The target was a YdhG-like domain-containing protein.

Target sequence: MSNDWRATRVDEVRSLIVRAEPDITEEVKWRKPSNPDGVPTFSLDGLVLTLETYKDKIKVTFAKGASLPDPAKVFNASLDAGTRRAIDLKESDVLDPEAFVALVQAAVAVNRE

Starting nanobody, numbered sequentially along the chain: QVQLQESGGGLVQAGSSLRLACAATGSIFSLLLMGWYRQAPGKQRGMVAIILSSGTIFYADSVKGRFTISRDNAKNTVYLQMNSLKPEDTATYYCHAVQLRRFGTKTTGAQYWGQGTQVTVSS

Predicted structure:
């Protein structure tokens, strides 16, 4: 039995990413001694987002997040970044599934412009 | 490679209950998400309820408290118990599933839809 809420949350996010864009490709990148598991990286016609696991949160970073409409205000991190935006998910946070799906779909659309 | 078969739709009066079932067959490994979406004429297909492999459940606001999703992982079957049905619930209900596929060192997803089952709620 896994008690690690972060692993469960990463799988939930994966499910929503695939729901949004079934052709998206996940590849683990940037393995290093300080993070031997690397970073799940999602691409479709270019980089879309990454999932990073930290001690107290999961960070979902959209490479072109600054270009995306976000009416539900799902982004809550990297809000001053030039191109990227992120979602920090702590243990008690709930991700709005349809708003997140819309962000992923919008990110892929930007890659295709 | 995954086939989704819905059952349980029909014509009922407002206030009635229906139970939908969706069985997944074929290459049914790593189904991360199963659920129900619906589409009424002139509207976009929208989420009704989804259940993740973790057991996490989401409902559309319009059905909370009336509909219950459950999943039998041993049978790869998802159910939707629909109580207190309203004419506004009239739609084609589609079963949906999301699967992970591995190709070498890369992982991609696949999604599947059933053919739909009609639910009609008369006033």
């Amino acid at each position: 039995m896994s008690n690690d809420w972060r692993a469960t949350r990463v799988d939930e996010v994966r499910s929503l990413i695939v729901r949004a864009e079934p052709d998206i490709t996940e590849e683990v990148k940037w393995r290093k001694p300080s993070n031997p598991d690397g970073v799940p990286t999602f691409s479709l016609d270019g980089l879309v987002l990454t999932l990073e696991t930290y001690k107290d949160k999961i960070k979902v970073t959209f490479a072109k997040g600054a270009s995306l409409p976000d009416p539900a205000k799902v982004f809550n991190a990297s809000l001053d970044a030039g191109t990227r935006r992120a979602i920090d998910l702590k243990e008690s946070d709930v991700l709005d599934p349809e708003a997140f799906v819309a962000l992923v779909q919008a990110a892929v659309a930007v890659n295709r412009e | 490679q995954v086939q989704l078969q819905e059952s349980g739709g029909g014509l009922v009066q407002a206030g009635s209950s229906l139970r939908l079932a969706c069985a997944a067959t074929g290459s049914i490994f790593s189904l991360l998400l199963m659920g129900w979406y619906r589409q009424a004429p002139g509207k976009q297909r929208g989420m009704v309820a989804i259940i993740l492999s973790s057991g996490t459940i989401f409902y559309a606001d319009s059905v909370k408290g009336r509909f219950t999703i459950s999943r039998d992982n041993a049978k790869n079957t998802v159910y939707l118990q629909m109580n207190s049905l309203k004419p506004e619930d009239t739609a084609t209900y589609y079963c949906h599933a999301v699967q992970l596929r591995r190709f070498g060192t890369k992982t991609t997803g696949a999604q599947y839809w059933g053919q739909g089952t009609q639910v009609t709620v008369s006033s």

Nothing described here was measured: every structure and every effect on binding is a computed prediction.

## Trial 1: Thr108Tyr

Thr108Tyr, in the binder's CDR3, was predicted to be harmful. The threonine had rested against the target's Thr25, whereas the tyrosine found no lasting partner. A large aromatic ring apparently had nothing to pack into here, and the starting design remained the incumbent.

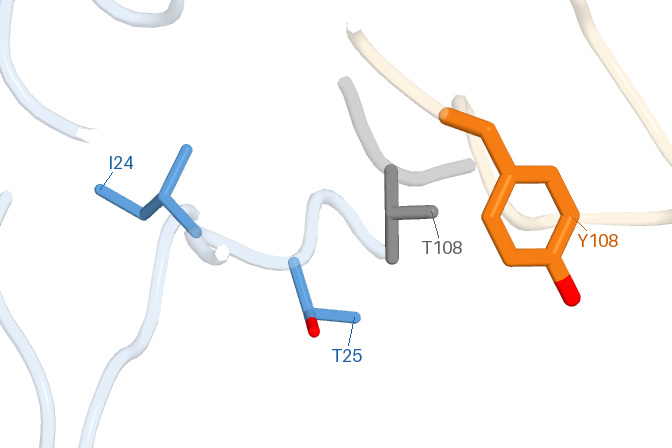
Thr108Tyr beside the target's Ile24 and Thr25, with the old side chain in gray, the new one in orange and target residues in blue. The close-ups each come from a single predicted structure, whose polar contacts are dashed; only those that persist from model to model count as bonds in the text.

## Trial 2: Gly109Leu

The neighboring substitution Gly109Leu was expected to hurt severely and was discarded. The glycine had formed a backbone-to-backbone hydrogen bond with Pro22, in a target loop; with leucine, the binder could not be placed reliably. Glycine allows close approach and unusual backbone angles, and a side chain may have interfered with either.

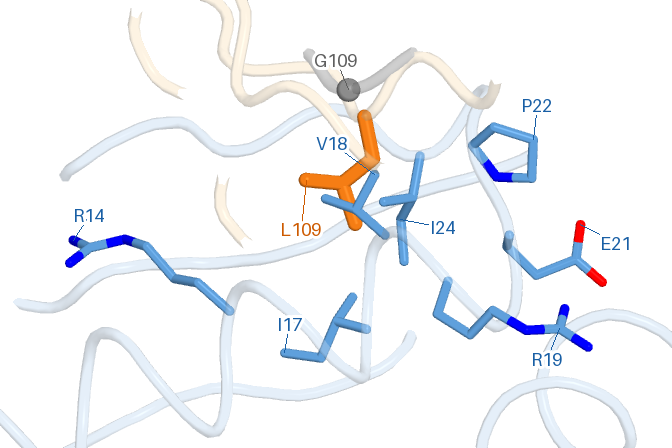
Gly109Leu superimposed on the incumbent's pose, near the target's Val18, Arg19 and Pro22.

## Trial 3: Leu32Val, Phe58His and Thr108Arg

Leu32Val in CDR1, Phe58His in CDR2 and Thr108Arg in CDR3 were together predicted to be helpful, and all three entered the incumbent. Each position kept its target partner: Val32 lay against Ser15, His58 against Pro97 and Arg108 against Thr25. The binder's Ser54 also gained packing with the target's Glu12. Histidine preserved a flat ring against the proline while adding polarity, but no single substitution could be credited.

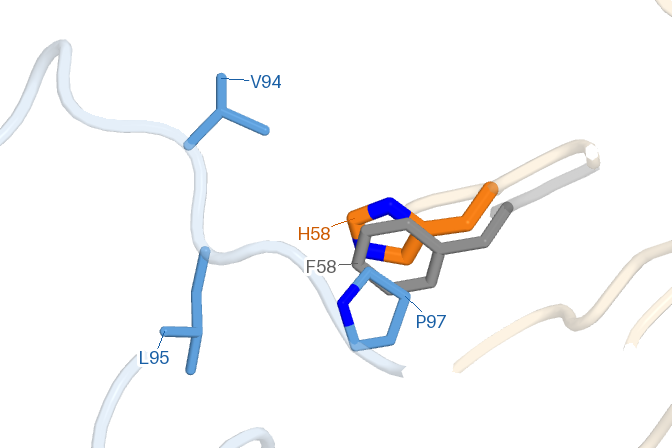
Phe58His with the target's Val94, Leu95 and Pro97.

## Trial 4: His58Thr and Gly109Arg

Combining His58Thr with Gly109Arg was predicted to be very harmful, and neither was kept. His58 had packed against the target's Pro97, while Gly109 only grazed its Val18 and Pro22. The variant had no dependable binding pose. Losing the ring may have mattered, but replacing Gly109 alone had already had a similar effect, suggesting little tolerance there for a large side chain.

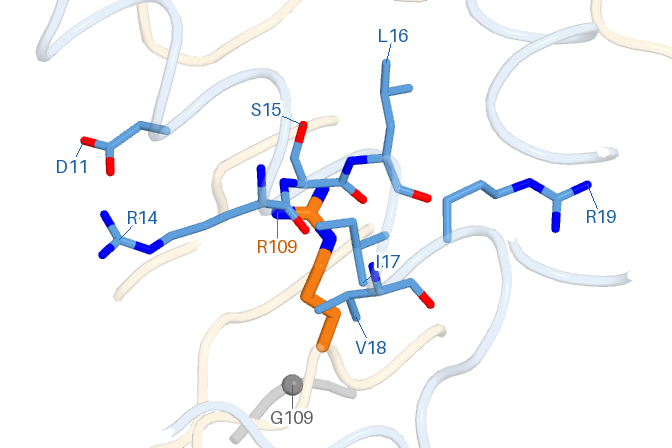
Gly109Arg superimposed on the incumbent's pose, near the target's Arg14, Ser15, Val18 and Arg19.

## Trial 5: Leu33Val and Thr56Ala

Leu33Val in CDR1 with Thr56Ala in CDR2 was expected to hurt greatly, so the incumbent stood. Valine still reached the target's Ser15, but alanine could not reproduce the threonine's hydrogen bond to the target's Glu12. The binder's Ser54 and Val98 also lost packing with Glu12 and Arg19, respectively. Removing a hydroxyl from beside a carboxylate was a plausible cause, although the shorter residue at position 33 could have contributed.

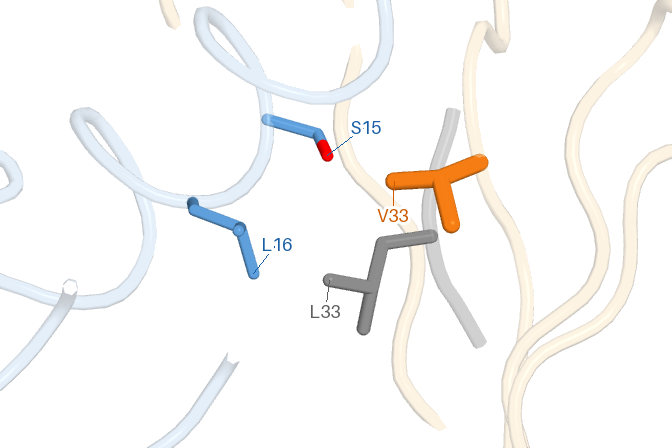
Leu33Val with the target's Ser15 and Leu16.

## Trial 6: Leu33Phe, Val98Trp and Thr107Leu

The set of Leu33Phe, Val98Trp and Thr107Leu was predicted to be strongly harmful and was dropped. In the incumbent, Leu33 and Val98 had lain on a target helix, the first at Ser15 and the second at Val18 and Arg19. The binder's Thr107 had packed against the target's Glu26 and shared a backbone hydrogen bond with it. No credible pose emerged for the variant. Two aromatic rings may have crowded the helix, though the three effects could not be separated.

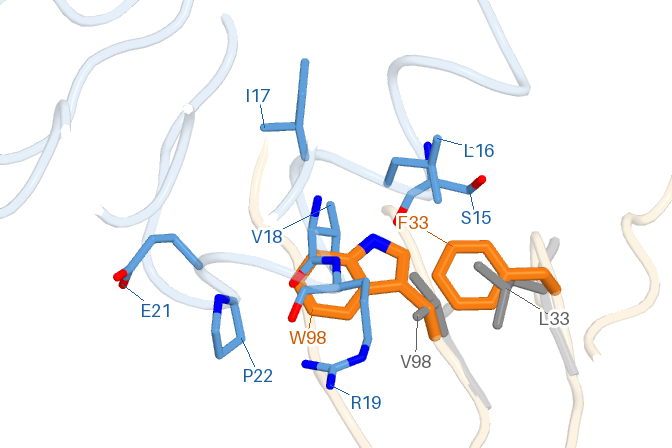
Val98Trp and Leu33Phe superimposed on the incumbent's pose, near the target's Ser15, Leu16, Val18 and Arg19.

## Trial 7: Ile50Phe and Ala110Met

Ile50Phe in CDR2 and Ala110Met in CDR3 were jointly expected to hurt, and were not retained. Phenylalanine lost the isoleucine's contact with the target's Pro97, and methionine, like alanine, only skimmed its Val18. The binder's Met47 also left Pro97, and its Ser54 let go of the target's Glu12. New hydrogen bonds from binder His58 and Thr105 to target Glu12 and Glu27, respectively, evidently did not compensate. The added bulk seemed to rearrange the interface without filling it.

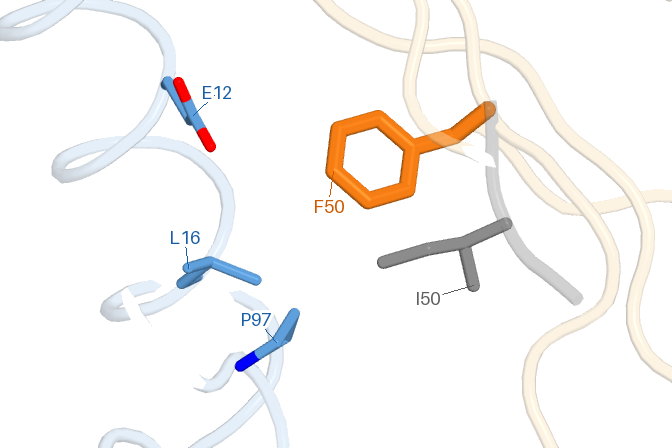
Ile50Phe with the target's Glu12, Leu16 and Pro97.

## Trial 8: Leu100Gln

Leu100Gln, in CDR3, was predicted to be helpful and was carried forward. Glutamine packed against the target's Arg14 and Val18, as leucine had. The gains lay farther along the loop, where the binder's Lys106 formed a salt bridge with the target's Glu27 and its Thr107 gained a hydrogen bond to Glu26. The benefit may therefore have come indirectly, from how the loop settled.

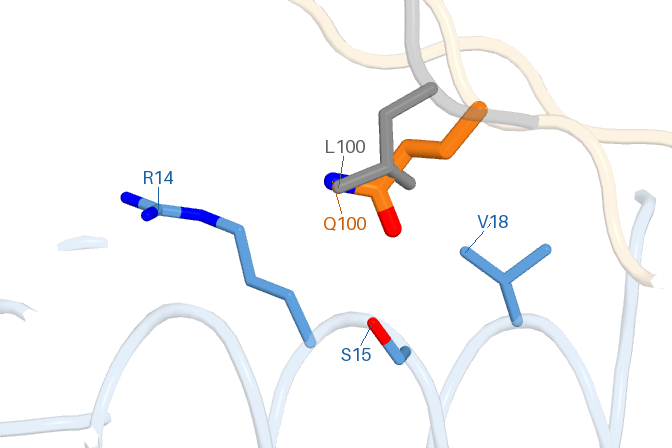
Leu100Gln with the target's Arg14, Ser15 and Val18.

## Trial 9: Leu52Phe

Leu52Phe, in CDR2, was expected to help, and the variant became the incumbent. Leucine had touched only the target's Glu12, whereas phenylalanine spanned Glu12, Ser15 and Leu16, which share a face of the helix. The binder's Leu33 and Thr56 gained packing on Ser15 and Glu12, respectively, although its Ser54 lost packing on Glu12 and its Lys106 lost the salt bridge. Broader nonpolar coverage of the helix probably outweighed those losses.

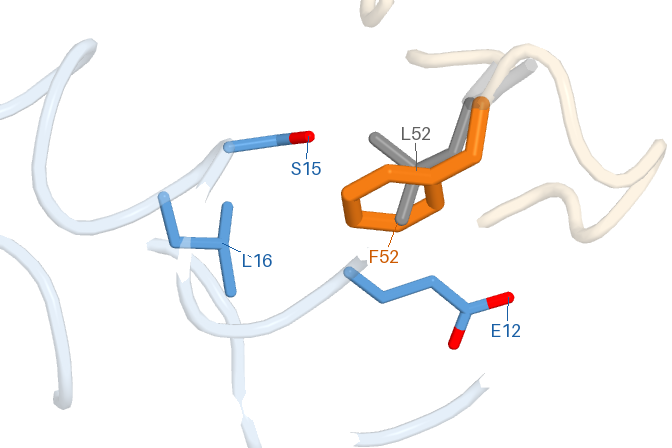
Leu52Phe with the target's Glu12, Ser15 and Leu16.

## Trial 10: Phe52Gln and Thr107Ser

Together, Phe52Gln and Thr107Ser were predicted to be highly harmful, and both were rejected. Phe52 had covered the target's Glu12, Ser15 and Leu16, while Thr107 had both packed against and hydrogen-bonded to its Glu26. The variant's position on the target was left uncertain. Exchanging the ring for a flexible amide seemed the greater disturbance, since serine retained a hydroxyl, but neither substitution was tried alone.

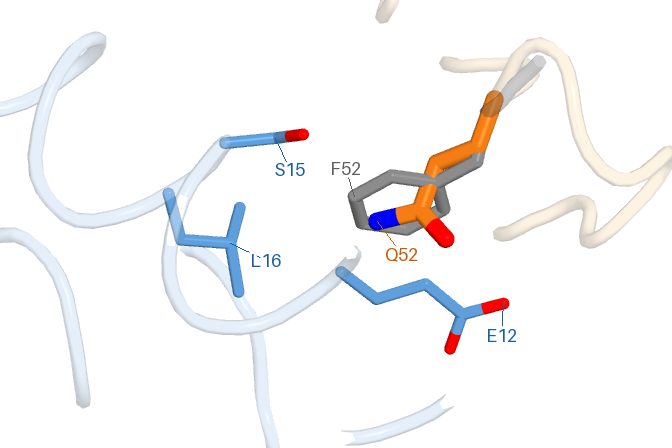
Phe52Gln superimposed on the incumbent's pose, near the target's Glu12, Ser15 and Leu16.

## Trial 11: Leu31Ile

Leu31Ile, in CDR1, was predicted to be harmless but brought no gain, and leucine stayed. Neither isomer made a persistent contact with the target. A salt bridge between the binder's Arg102 and the target's Glu26 disappeared at no apparent cost, suggesting that it had contributed little.

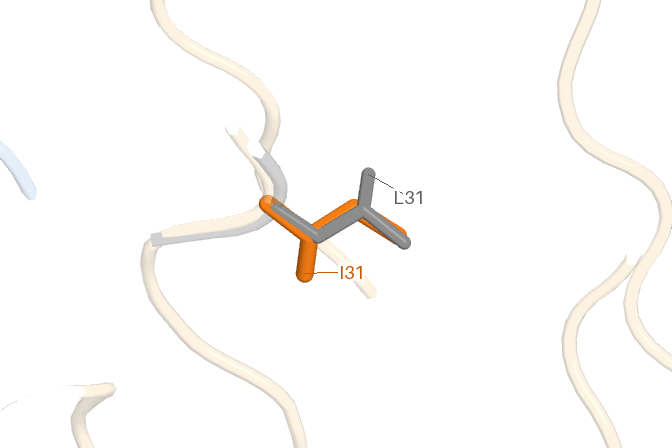
Leu31Ile, with no target residue near enough to be drawn.

## Trial 12: Leu33Ile

Leu33Ile was expected neither to help nor to hurt, leaving the incumbent unchanged. Isoleucine kept the contact with the target's Ser15 and extended it to Leu16. The binder's Gln111 gained packing on the target's Arg19, but its His96 lost a hydrogen bond to that arginine and its Val98 lost touch with the target's Val18. An aliphatic residue of the same size seemed to fit, with gains and losses roughly canceling.

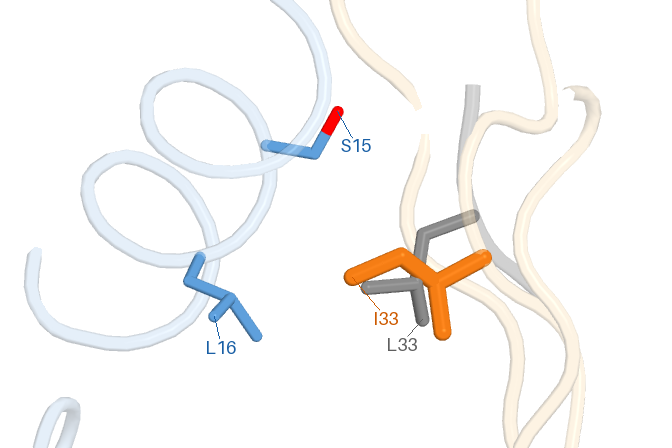
Leu33Ile with the target's Ser15 and Leu16.

## Trial 13: Ser54Leu

A large loss was predicted for Ser54Leu, a harmful substitution in CDR2 that was not kept. Serine had donated a hydrogen bond to the target's Glu12. Leucine could not, and leaned instead on the target's Thr8, a helical turn away. The new packing was apparently a poor exchange for a small polar partner to the carboxylate.

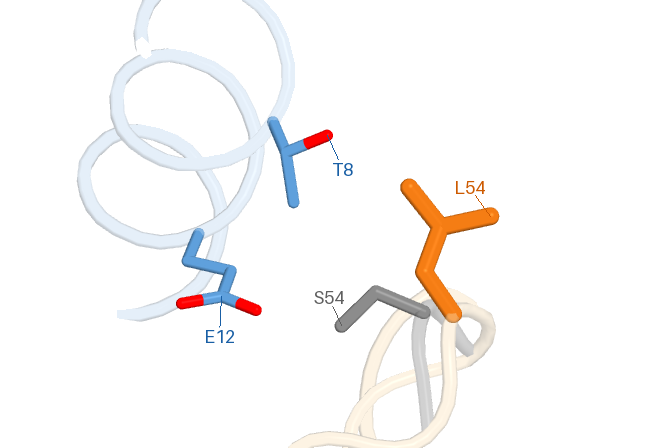
Ser54Leu with the target's Thr8 and Glu12.

## Trial 14: Phe52Pro

Phe52Pro was expected to hurt badly, and phenylalanine was retained. Where the aromatic ring had covered the target's Glu12, Ser15 and Leu16, proline merely brushed Ser15, and the binder adopted a different pose. Proline has little reach and constrains the backbone, so it may have both uncovered the helix and distorted CDR2.

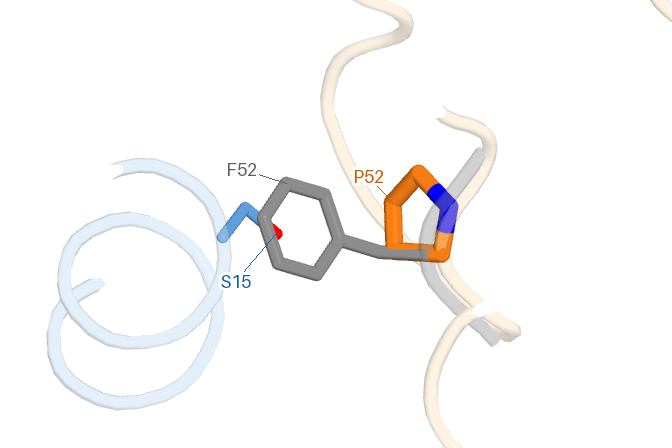
Phe52Pro with the target's Ser15, the earlier binder superimposed on the variant's pose.

## Trial 15: Ile50Val

Ile50Val was predicted to be harmful and was set aside. Shorter by one carbon, valine no longer held the contact with the target's Pro97, and the binder's Leu33 also lost its packing on the target's Ser15. Phenylalanine had missed Pro97 too, so this position seemed to depend on the particular length and shape of isoleucine.

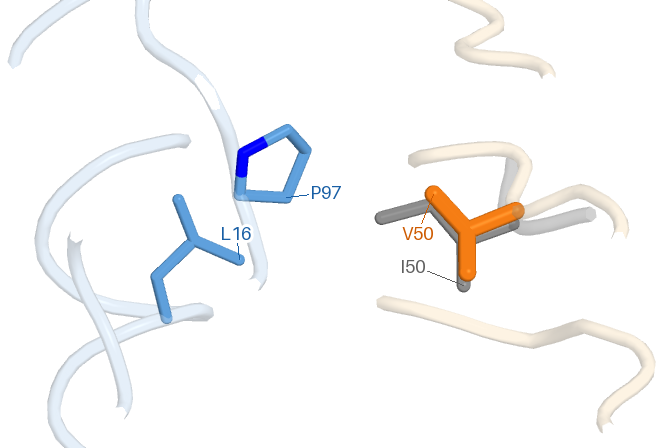
Ile50Val with the target's Leu16 and Pro97.

## Trial 16: Ala110Val

Ala110Val was expected to hurt, and alanine remained. Alanine had lightly touched the target's Val18 and Pro22; valine held neither. Nearby, binder Lys106 gained packing on target Thr25, Arg108 a salt bridge to Asp23, and Gly109 a backbone hydrogen bond to Pro22. However, the binder's Leu33, His96 and Val98 lost packing on the target's Ser15, Arg19 and Val18, respectively. The branched side chain may have shifted the binder toward the target's loop at the expense of the helix.

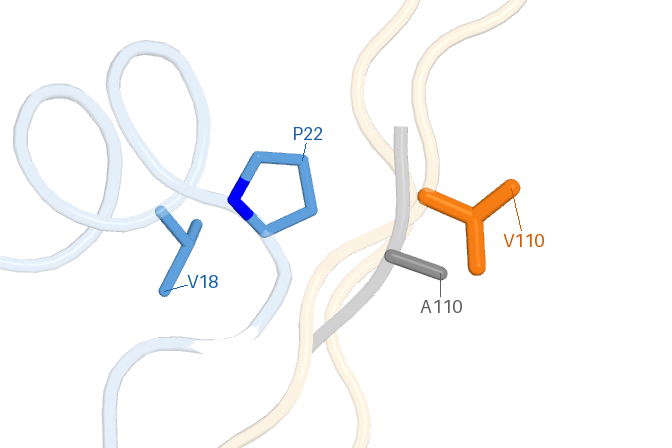
Ala110Val with the target's Val18 and Pro22.

## Trial 17: Met34Glu and Gln100Leu

Met34Glu in CDR1, combined with the reversion Gln100Leu, was predicted to be helpful, and both were carried forward. Position 34 had no stable target contact before or after. Glutamine had packed on the target's Arg14 and Val18, while the restored leucine lay on Asp11 and Arg14. The binder's Val32 gained packing on Asp11, its Arg102 a salt bridge to Asp11, and its Thr107 packing on Arg14. Meanwhile, binder Tyr37 lost its contacts with target Glu98, and binder Thr56 its hydrogen bond to target Glu12.

Closer engagement around Asp11 and Arg14 may have accounted for the gain. Because glutamine had earlier outperformed leucine, either Glu34 acted indirectly or the preference at position 100 depended on its surroundings; the contacts did not settle which.

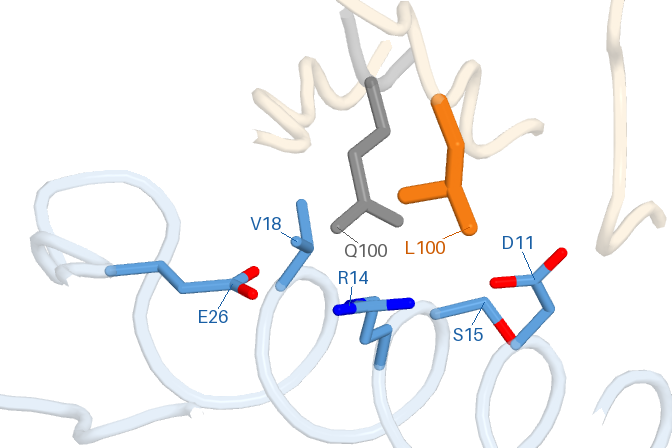
Gln100Leu with the target's Asp11, Arg14, Ser15, Val18 and Glu26.

## Trial 18: Thr105Ser

Thr105Ser, in CDR3, was predicted to be harmless, with no advantage over the incumbent, which stayed. Both residues hydrogen-bonded to Arg31 in a target loop. Serine preserved the hydroxyl, and the threonine's methyl group appeared dispensable.

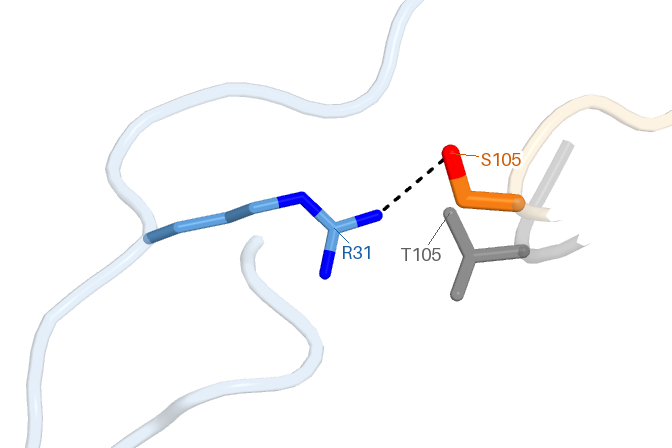
Thr105Ser with the target's Arg31.

## Trial 19: Gln111Glu

Gln111Glu, also in CDR3, was expected to make no appreciable difference and was not adopted. Glutamate packed on the target's Pro22 just as glutamine had. The two have nearly the same shape, and the added negative charge gained no salt bridge.

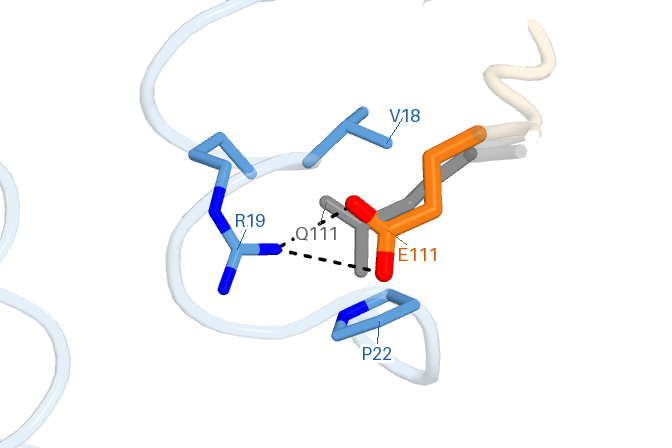
Gln111Glu with the target's Val18, Arg19 and Pro22.

## What the predictions favored

The best design was the one from trial 17, which differed from the start by Leu32Val, Met34Glu, Leu52Phe, Phe58His and Thr108Arg. It was predicted to be far better than the starting nanobody, with a confidently modelled interface.

Final sequence: QVQLQESGGGLVQAGSSLRLACAATGSIFSLVLEGWYRQAPGKQRGMVAIIFSSGTIHYADSVKGRFTISRDNAKNTVYLQMNSLKPEDTATYYCHAVQLRRFGTKTRGAQYWGQGTQVTVSS

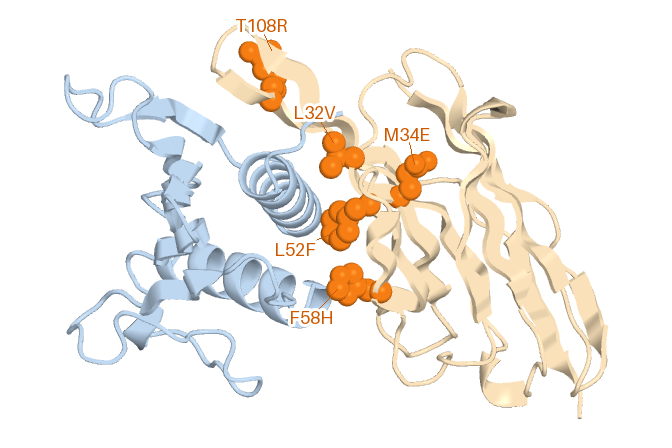
The final complex, with the target in pale blue, the binder in pale orange and side chains that differ from the start as orange spheres.

The predictions favored a binder that covered the target helix from Asp11 to Arg19. An aromatic Phe52 suited the target's Glu12 and Leu16, with a small hydrogen-bond donor, Ser54, engaging the Glu12 carboxylate. Aliphatic binder residues at 32, 33, 98 and 100 lay along the target's Asp11, Arg14, Ser15 and Val18, with isoleucine serving as well as leucine at 33. The binder's Arg102 paired with Asp11, although it also sat near the like-charged Arg14. The target's Arg19 was held by the binder's His96 and by its framework residues Tyr37 and Trp113.

Beside that helix, the target's Pro97 was met by isoleucine at binder position 50 and a ring at 58, and its Glu98 by the binder's Met47. Either threonine or serine at binder position 105 suited the target's Arg31, and either glutamine or glutamate at 111 suited its Pro22.

The predictions disfavored large side chains in place of the binder's Gly109, enlarging Ala110, shortening Ile50, and introducing tyrosine at 108, leucine at 54 or proline at 52. Designs with aromatic rings at 33 and 98, or alanine at 56, also fared poorly, though only in combinations. Throughout, added contacts at the edge of the site tended not to repay a loosened hold on the helix.